User: How can a nanobody grip a helical surface where greasy and aromatic side chains lie among lysines and arginines? My target is a DM2 domain-containing protein from Marchantiales, possibly just one domain of it.

Target: MVLPAVKAAAAAAAKAAKKAAPKVPKAPGAVGSHGLTKAFTVSPALKKFVGTAEISRTETMKKLWAYIKDKNLQDPMAKREIVCDETLKQLFPEKERINFLEIPRLLSAHFPKKGQS

Starting nanobody: QVQLVESGGGLVQAGGSLRLSCAASGSILDAYLVGWYRQAPGKQRELVAAIIMAGFTIYADSVKGRFTISRDNAKNTVYLQMNSLKPGDTAVYYCNLYKLDGDRWRHYWGQGTQVTVSS

Here is the predicted structure of the unmutated complex.
């Protein structure tokens, strides 16, 4: 019954033999509302790009655009067009250039299909 | 479902100004793009101006320096200030929101507002 606190299962005392040998801390509250910040396990290529195995679609979009701006990848004569460098070509195979409106669709290939997350 | 309602269109003489508004029924904070498109009779819909999630704007070449897009997130409203209007700006103007809906990115469109610029 050493589980009187959080996640305590009503049982016997010295039977703090819950499988939580070290106490599992509560989640850091990283889960946002669905559709805003829900994180997913992403493809290996996206993991390499963003530096983490799990990330939300909206946070990925922000990181991608920060990269595009930092590396000046927009065509100065056609700012709707992004010229892919070697890094972006790993995310978007066979794409020398992409239009900004394609980016959400192209990134979706790196996330689980509906119903698998 | 997000509904978009445009207003502020009308008839104006060349050289005049109009301010379009687009009220959204839901939050625009997580939109990849908030923007304005236009469609003249017999032509395809074209992008006029957009604010991208990264906070920068894109304008069609034909409206640069004359049109300004802005937004008020607290009011869930997008604006298009149109100055120095030309007859070639005559079109139906549509508000567009490209945002995450569940786990998919989707476009939402308004019904449009007519802008007519007389010579």
């Amino acid at each position: 019954m050493v589980l009187p606190a959080v996640k305590a299962a009503a049982a016997a005392a010295a039977k703090a033999a819950k499988k939580a040998a070290p106490k599992v801390p509560k989640a850091p509250g990283a889960v946002g509302s669905h559709g805003l910040t829900k994180a997913f396990t992403v493809s290996p290529a996206l993991k390499k790009f963003v530096g983490t195995a799990e990330i939300s679609r909206t946070e990925t979009m922000k990181k991608l655009w920060a990269y595009i701006k930092d590396k000046n990848l927009q065509d100065p004569m056609a700012k709707r067009e992004i010229v892919c460098d070697e890094t972006l070509k790993q995310l978007f195979p066979e794409k020398e250039r992409i239009n900004f409106l394609e980016i959400p669709r192209l990134l979706s290939a790196h996330f689980p299909k509906k119903g698998q997350s | 479902q997000v509904q978009l309602v445009e207003s502020g269109g009308g008839l104006v003489q060349a050289g005049g100004s109009l301010r379009l508004s687009c009220a959204a029924s839901g939050s625009i904070l997580d939109a990849y793009l908030v923007g304005w498109y236009r469609q003249a009779p017999g032509k395809q819909r074209e992008l006029v101006a957009a604010i991208i999630m990264a906070g920068f704007t894109i304008y069609a070449d034909s409206v640069k320096g004359r049109f300004t897009i802005s937004r008020d997130n607290a009011k869930n409203t997008v604006y298009l200030q149109m100055n120095s209007l030309k007859p070639g700006d005559t079109a139906v103007y549509y508000c567009n929101l490209y945002k995450l809906d569940g786990d998919r990115w989707r476009h939402y469109w308004g019904q449009g507002t007519q802008v007519t610029v007389s010579s």

Advisor: It has to cover the nonpolar patches while accommodating the charges around them. Every structure and binding effect here is computed, and however plausible, none is measured. Numbering runs sequentially along each chain, without an antibody scheme.

User: Is Y98G predicted to strengthen or weaken binding?

Advisor: To weaken it greatly. The binder's Tyr98, in CDR3, rests against target Pro104. With glycine, no reliable pose emerges, suggesting that the ring helps seat the binder.

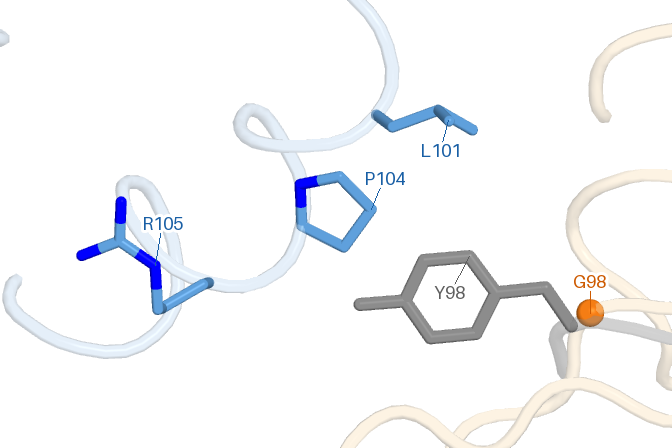
Y98G near target Leu101, Pro104 and Arg105, with the old side chain gray, the new residue orange and the target's residues blue. Only one of the repeated predictions is pictured each time, with dashes for its possible hydrogen bonds; a bond that most other predictions lack is treated as absent in the text.

User: Is D30W with I52Y better, worse or the same as the starting design?

Advisor: Far worse, by prediction. The binder's Asp30 in CDR1 touches target Leu36, and its Ile52 in CDR2 lies against target Trp65 and Phe100. The variant has no dependable pose. Either larger side chain could crowd the interface.

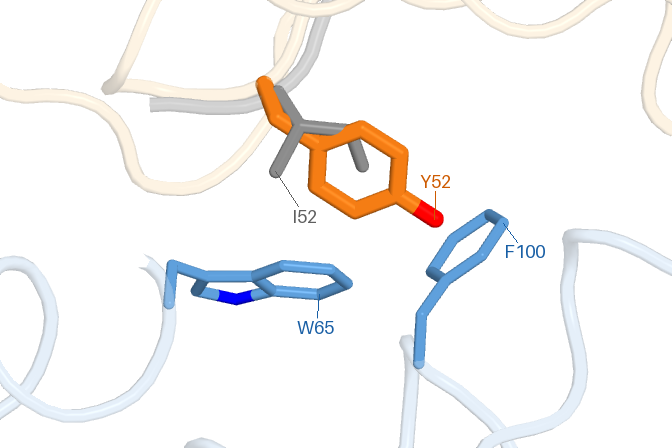
I52Y overlaid on the earlier pose, beside target Trp65 and Phe100.

User: What happens to affinity with Y32W?

Advisor: Predicted affinity falls sharply. The binder's Tyr32 packs against target Met61, Trp65, Phe100 and Pro104, hydrogen bonding to Trp65 and the Phe100 backbone. Tryptophan shifts the pose, keeping Met61 and Pro104 and reaching Ile103, but losing both bonds. It probably fits this niche poorly.

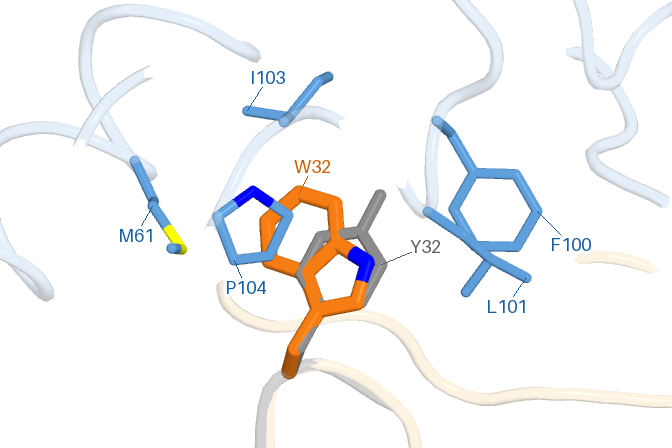
Y32W in the new pose, among target Met61, Phe100, Ile103 and Pro104.

User: Is Y32W with W105I likely to gain or lose affinity?

Advisor: Likely to lose a great deal, with no convincing pose. The binder's Trp105, in CDR3, normally covers target Met61 and Pro104. Since Y32W is already damaging alone, the effect of isoleucine is unclear.

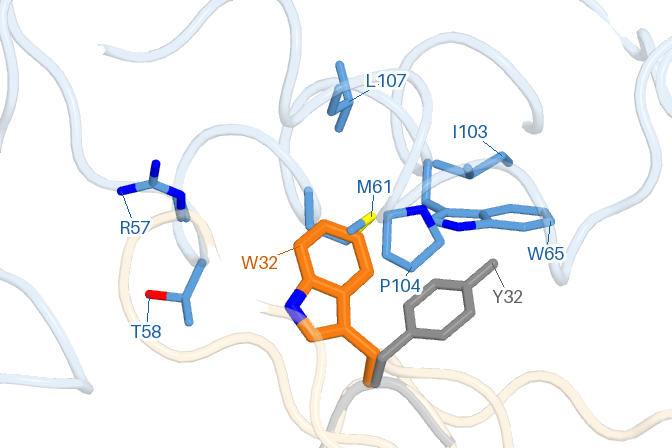
Y32W overlaid on the earlier pose, near target Met61, Trp65 and Pro104.

User: Judge L33E with Y98F: does binding drop?

Advisor: Yes, predicted binding drops steeply, and the pose becomes uncertain. The binder's Leu33 lies against target Phe100, where burying a carboxylate could be costly, while Y98F removes a hydroxyl near target Pro104. This step alone cannot separate them.

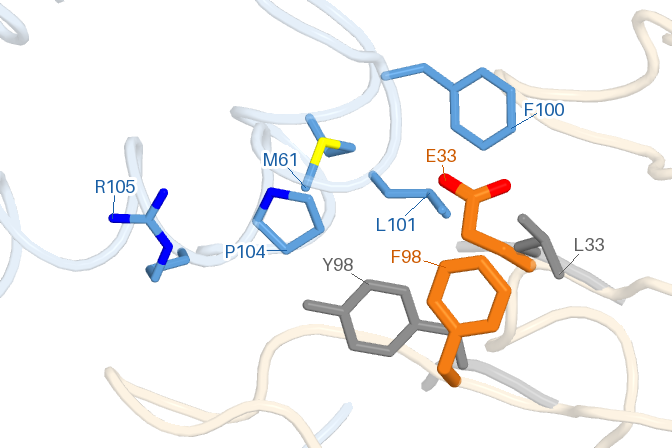
L33E and Y98F overlaid on the earlier pose, near target Phe100 and Pro104.

User: Should Y32F strengthen or weaken binding?

Advisor: It is predicted to weaken it. Phenylalanine still meets target Met61, Phe100 and Pro104, but the pose shifts, and the Trp65 contact and both hydrogen bonds disappear. Tyrosine's hydroxyl seems to help position the ring.

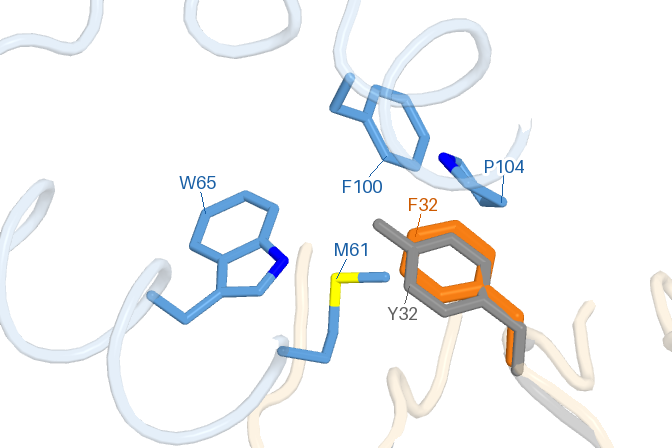
Y32F in the new pose, among target Met61, Trp65, Phe100 and Pro104.

User: How does Y98F alone compare with the best design so far?

Advisor: It is predicted to be far better, and is carried forward. The ring stays on target Pro104 while the pose adjusts: the binder's Met53 reaches target Trp65, and its Ala54 backbone hydrogen bonds to target Lys69. That reseating may explain the gain. It also points to L33E as the trouble in the earlier pair.

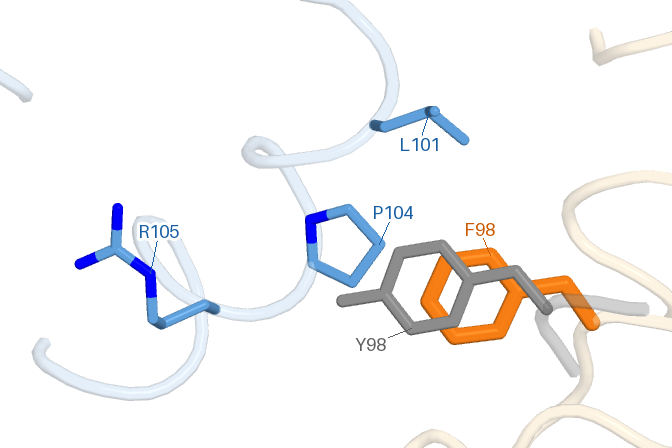
Y98F beside target Leu101, Pro104 and Arg105.

User: What do M53F and R104E together do to affinity?

Advisor: Computed affinity falls sharply. The binder's Met53, in CDR2, spans target Met61, Lys62 and Trp65, whereas phenylalanine meets only Thr58 in a shifted pose. R104E removes a positive charge near target Lys114, but glutamate finds no lasting partner. The bond to target Lys69 also goes.

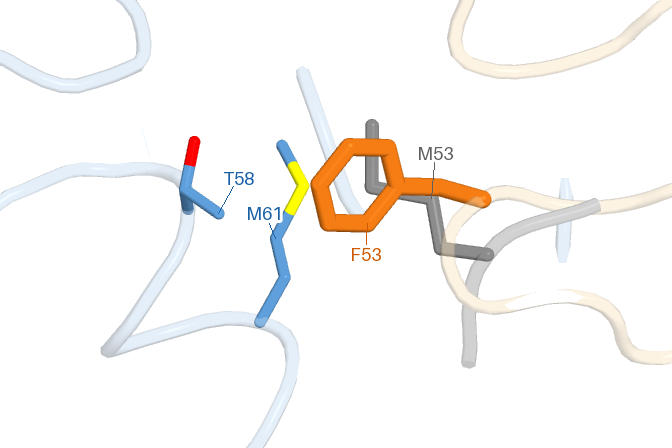
M53F in the new pose, near target Thr58 and Met61.

User: Assess L29S with I58F: a gain or a loss?

Advisor: A predicted gain, making this the best design so far. The binder's position 29 has no stable target contact before or after. Its Phe58 meets target Lys79, Arg80 and Phe100, as isoleucine did, with the pose shifted. A ring could suit these cationic and aromatic neighbors, but neither edit is tested alone.

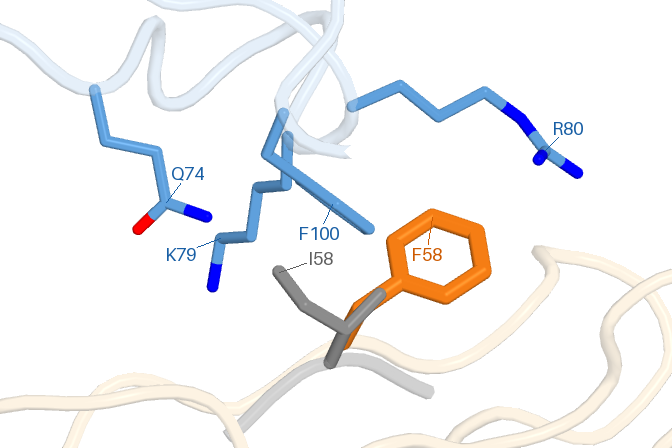
I58F among target Gln74, Lys79, Arg80 and Phe100.

User: Does binding drop with M53L?

Advisor: Yes, steeply in the prediction. Leucine keeps target Met61 and Lys62 and adds Thr58, but loses Trp65, as does the binder's Tyr32. Methionine's flexible, unbranched chain probably fits here more closely.

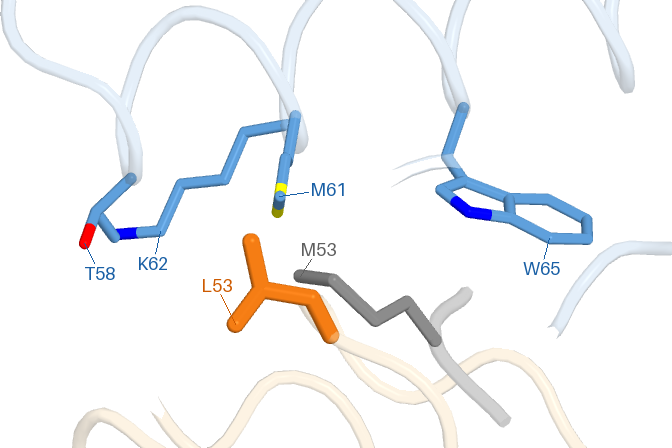
M53L among target Thr58, Met61, Lys62 and Trp65.

User: Is F56N expected to strengthen or weaken binding?

Advisor: To weaken it greatly. The binder's Phe56, in CDR2, covers target Trp65, Ile68, Lys69 and Gln74. Asparagine only grazes Trp65 and Lys69, and the binder's Met53 loses Trp65 too. A small polar group apparently cannot replace that broad nonpolar face.

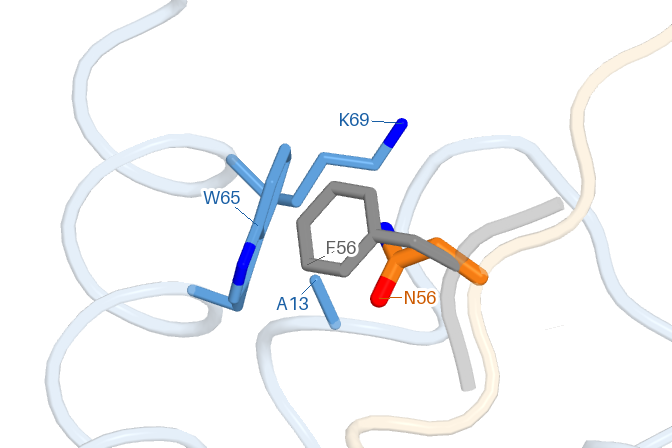
F56N in the new pose, near target Trp65 and Lys69.

User: Is M53F alone better, worse or the same?

Advisor: Worse, by prediction. Phenylalanine touches target Met61, Lys62 and Trp65 just as methionine does, so the contacts do not explain the loss.

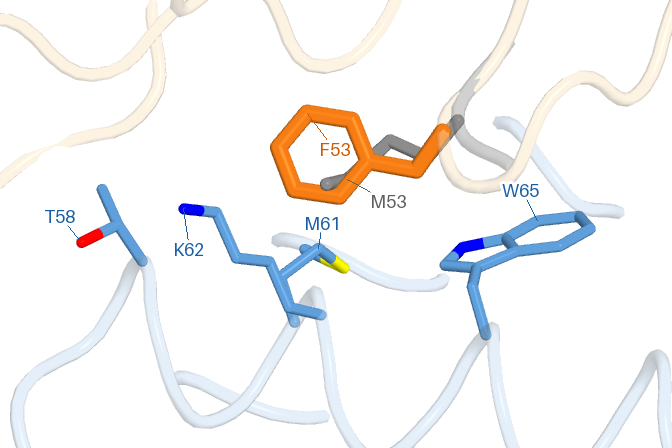
M53F among target Thr58, Met61, Lys62 and Trp65.

User: What happens to affinity when F98Y and W105Y are introduced?

Advisor: Predicted affinity holds about steady, and neither is kept. The binder's Tyr98 retains target Pro104 and adds packing and a hydrogen bond to the Leu101 backbone. Its Tyr105 keeps target Met61 and Pro104 but loses Arg57. The hydroxyl at 98 seems tolerable in this setting, perhaps because it has a partner.

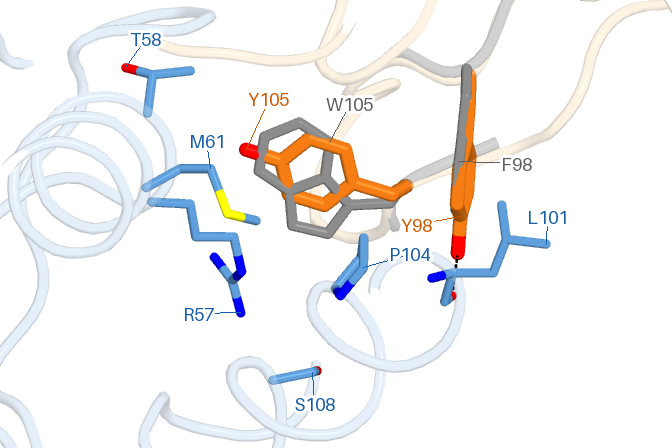
W105Y and F98Y near target Arg57, Met61, Leu101 and Pro104.

User: Is W105Y by itself likely to gain or lose affinity?

Advisor: Likely neither, so Trp105 stays. The pose shifts and the contact with target Arg57 goes, but the smaller ring still covers Met61 and Pro104, which appears sufficient.

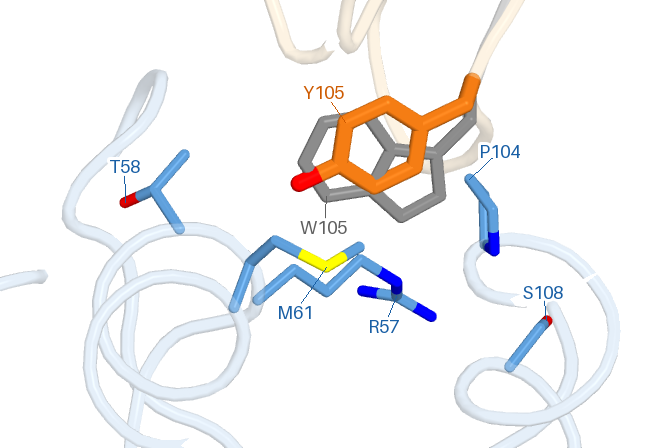
W105Y near target Arg57, Met61 and Pro104.

User: Judge F56Y with T57R: does binding drop?

Advisor: Yes, modelled binding drops heavily. In a shifted pose, the binder's Tyr56 keeps target Trp65 and Lys69 but loses Ile68 and Gln74. Its Thr57 only brushed target Gln74, and arginine makes no persistent contact. The added hydroxyl may fit poorly, though either edit could be responsible.

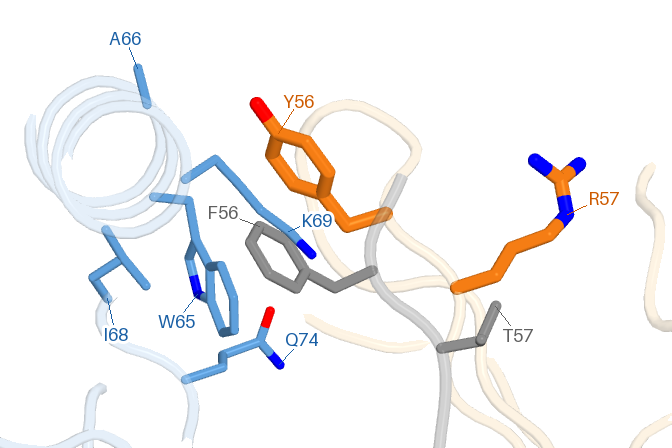
F56Y and T57R near target Trp65, Ile68, Lys69 and Gln74.

User: Would F56Y with F58R strengthen or weaken binding?

Advisor: The pair is predicted to weaken it greatly. The pose moves, and Tyr56 again loses target Ile68 and Gln74. The binder's Arg58 keeps target Phe100 but leaves Lys79 and Arg80, plausibly through charge repulsion. Each edit's share is unknown.

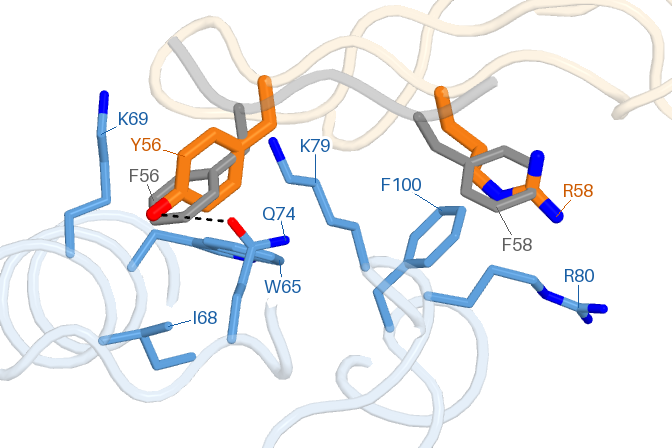
F56Y and F58R near target Trp65, Ile68, Lys79, Arg80 and Phe100.

User: Is L33G with L100P better or worse than the best design so far?

Advisor: Far worse, as computed. Glycine gives up the binder's Leu33 contact with target Phe100. In CDR3, Pro100 meets target Leu36 instead of Arg57, and the binder's Asp103 and Trp105 lose their hold on Arg57 as the pose shifts. Lost packing or a reshaped loop could be responsible.

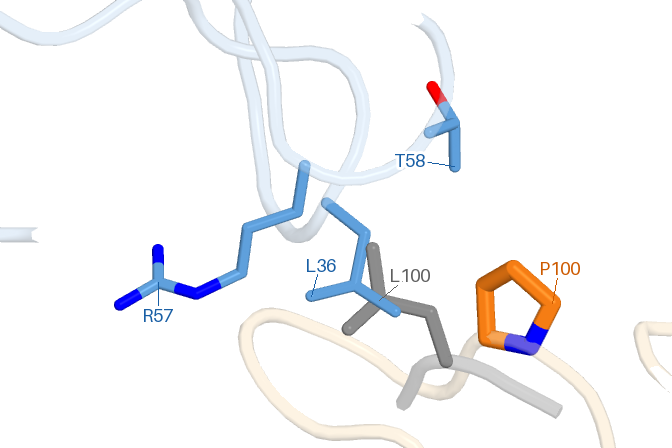
L100P near target Leu36, Arg57 and Thr58.

User: What does R104K do to affinity?

Advisor: Predicted affinity holds about steady, and the edit is not kept. The binder's Arg104 only skims target Lys114, while lysine sits near target Lys113. Swapping positive charges at this edge seems to matter little.

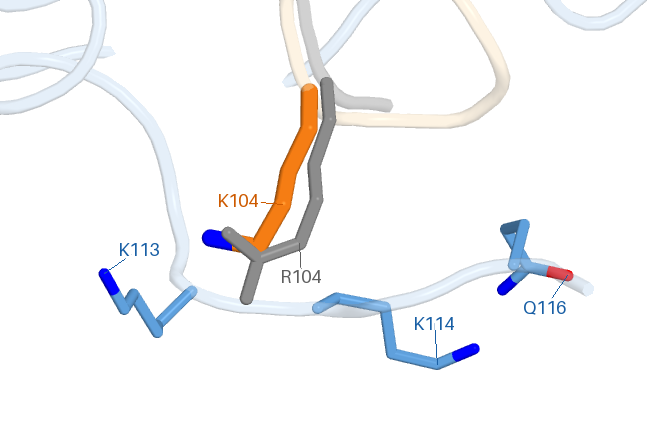
R104K near target Lys113, Lys114 and Gln116.

User: Is Y32L with F56Y likely to gain or lose affinity?

Advisor: Likely to lose a great deal. The binder's Leu32 keeps target Met61 and Pro104 but loses Trp65 and the bond to the Phe100 backbone. Its Tyr56 retains only target Lys69. Both positions leave Trp65 in the shifted pose, which may explain the size of the loss.

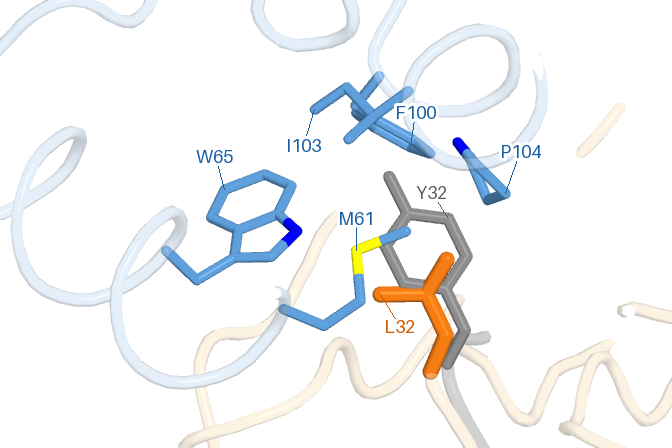
Y32L among target Met61, Trp65, Phe100 and Pro104.

User: Which design comes out best overall?

Advisor: The one carrying L29S, I58F and Y98F. It has a confidently modelled interface and is predicted to bind far better than the start.

Final nanobody: QVQLVESGGGLVQAGGSLRLSCAASGSISDAYLVGWYRQAPGKQRELVAAIIMAGFTFYADSVKGRFTISRDNAKNTVYLQMNSLKPGDTAVYYCNLFKLDGDRWRHYWGQGTQVTVSS

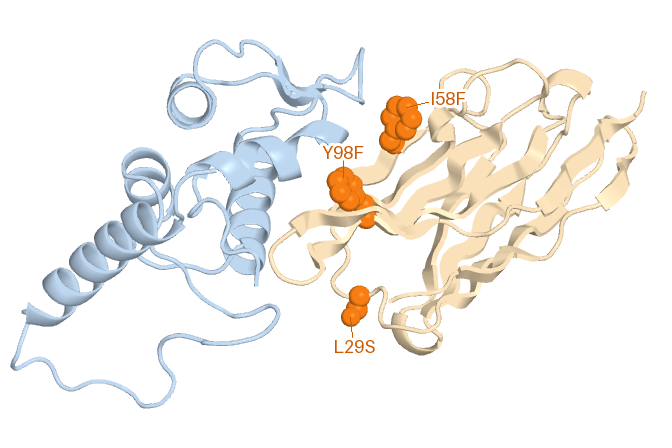
The final complex, with the target pale blue, the binder pale orange and side chains that differ from the start as orange spheres.

User: What does this target want from a binder?

Advisor: The predictions favor close nonpolar packing over target Met61, Trp65, Phe100 and Pro104. On the binder, they favor tyrosine at 32, bonded to the target's Phe100 backbone, flexible methionine at 53, and phenylalanine at 56 over target Trp65 and Ile68. The binder's Leu33 and Ile52 pack against target Phe100, and its Phe58, gained together with Ser29, lies by target Lys79 and Arg80.

In CDR3, they favor rings against target Pro104: phenylalanine at 98, with tyrosine comparable in the later design, and tryptophan or tyrosine at 105. The binder's Leu100 and Asp103 hold target Arg57, while its position 104 accepts arginine or lysine.

The predictions disfavor glycine at 98, asparagine at 56, and every replacement tried at 32 and 53. With less certainty, since these come only in pairs, they also argue against a charge or glycine at 33, tyrosine at 52 or 56, arginine at 58 and proline at 100.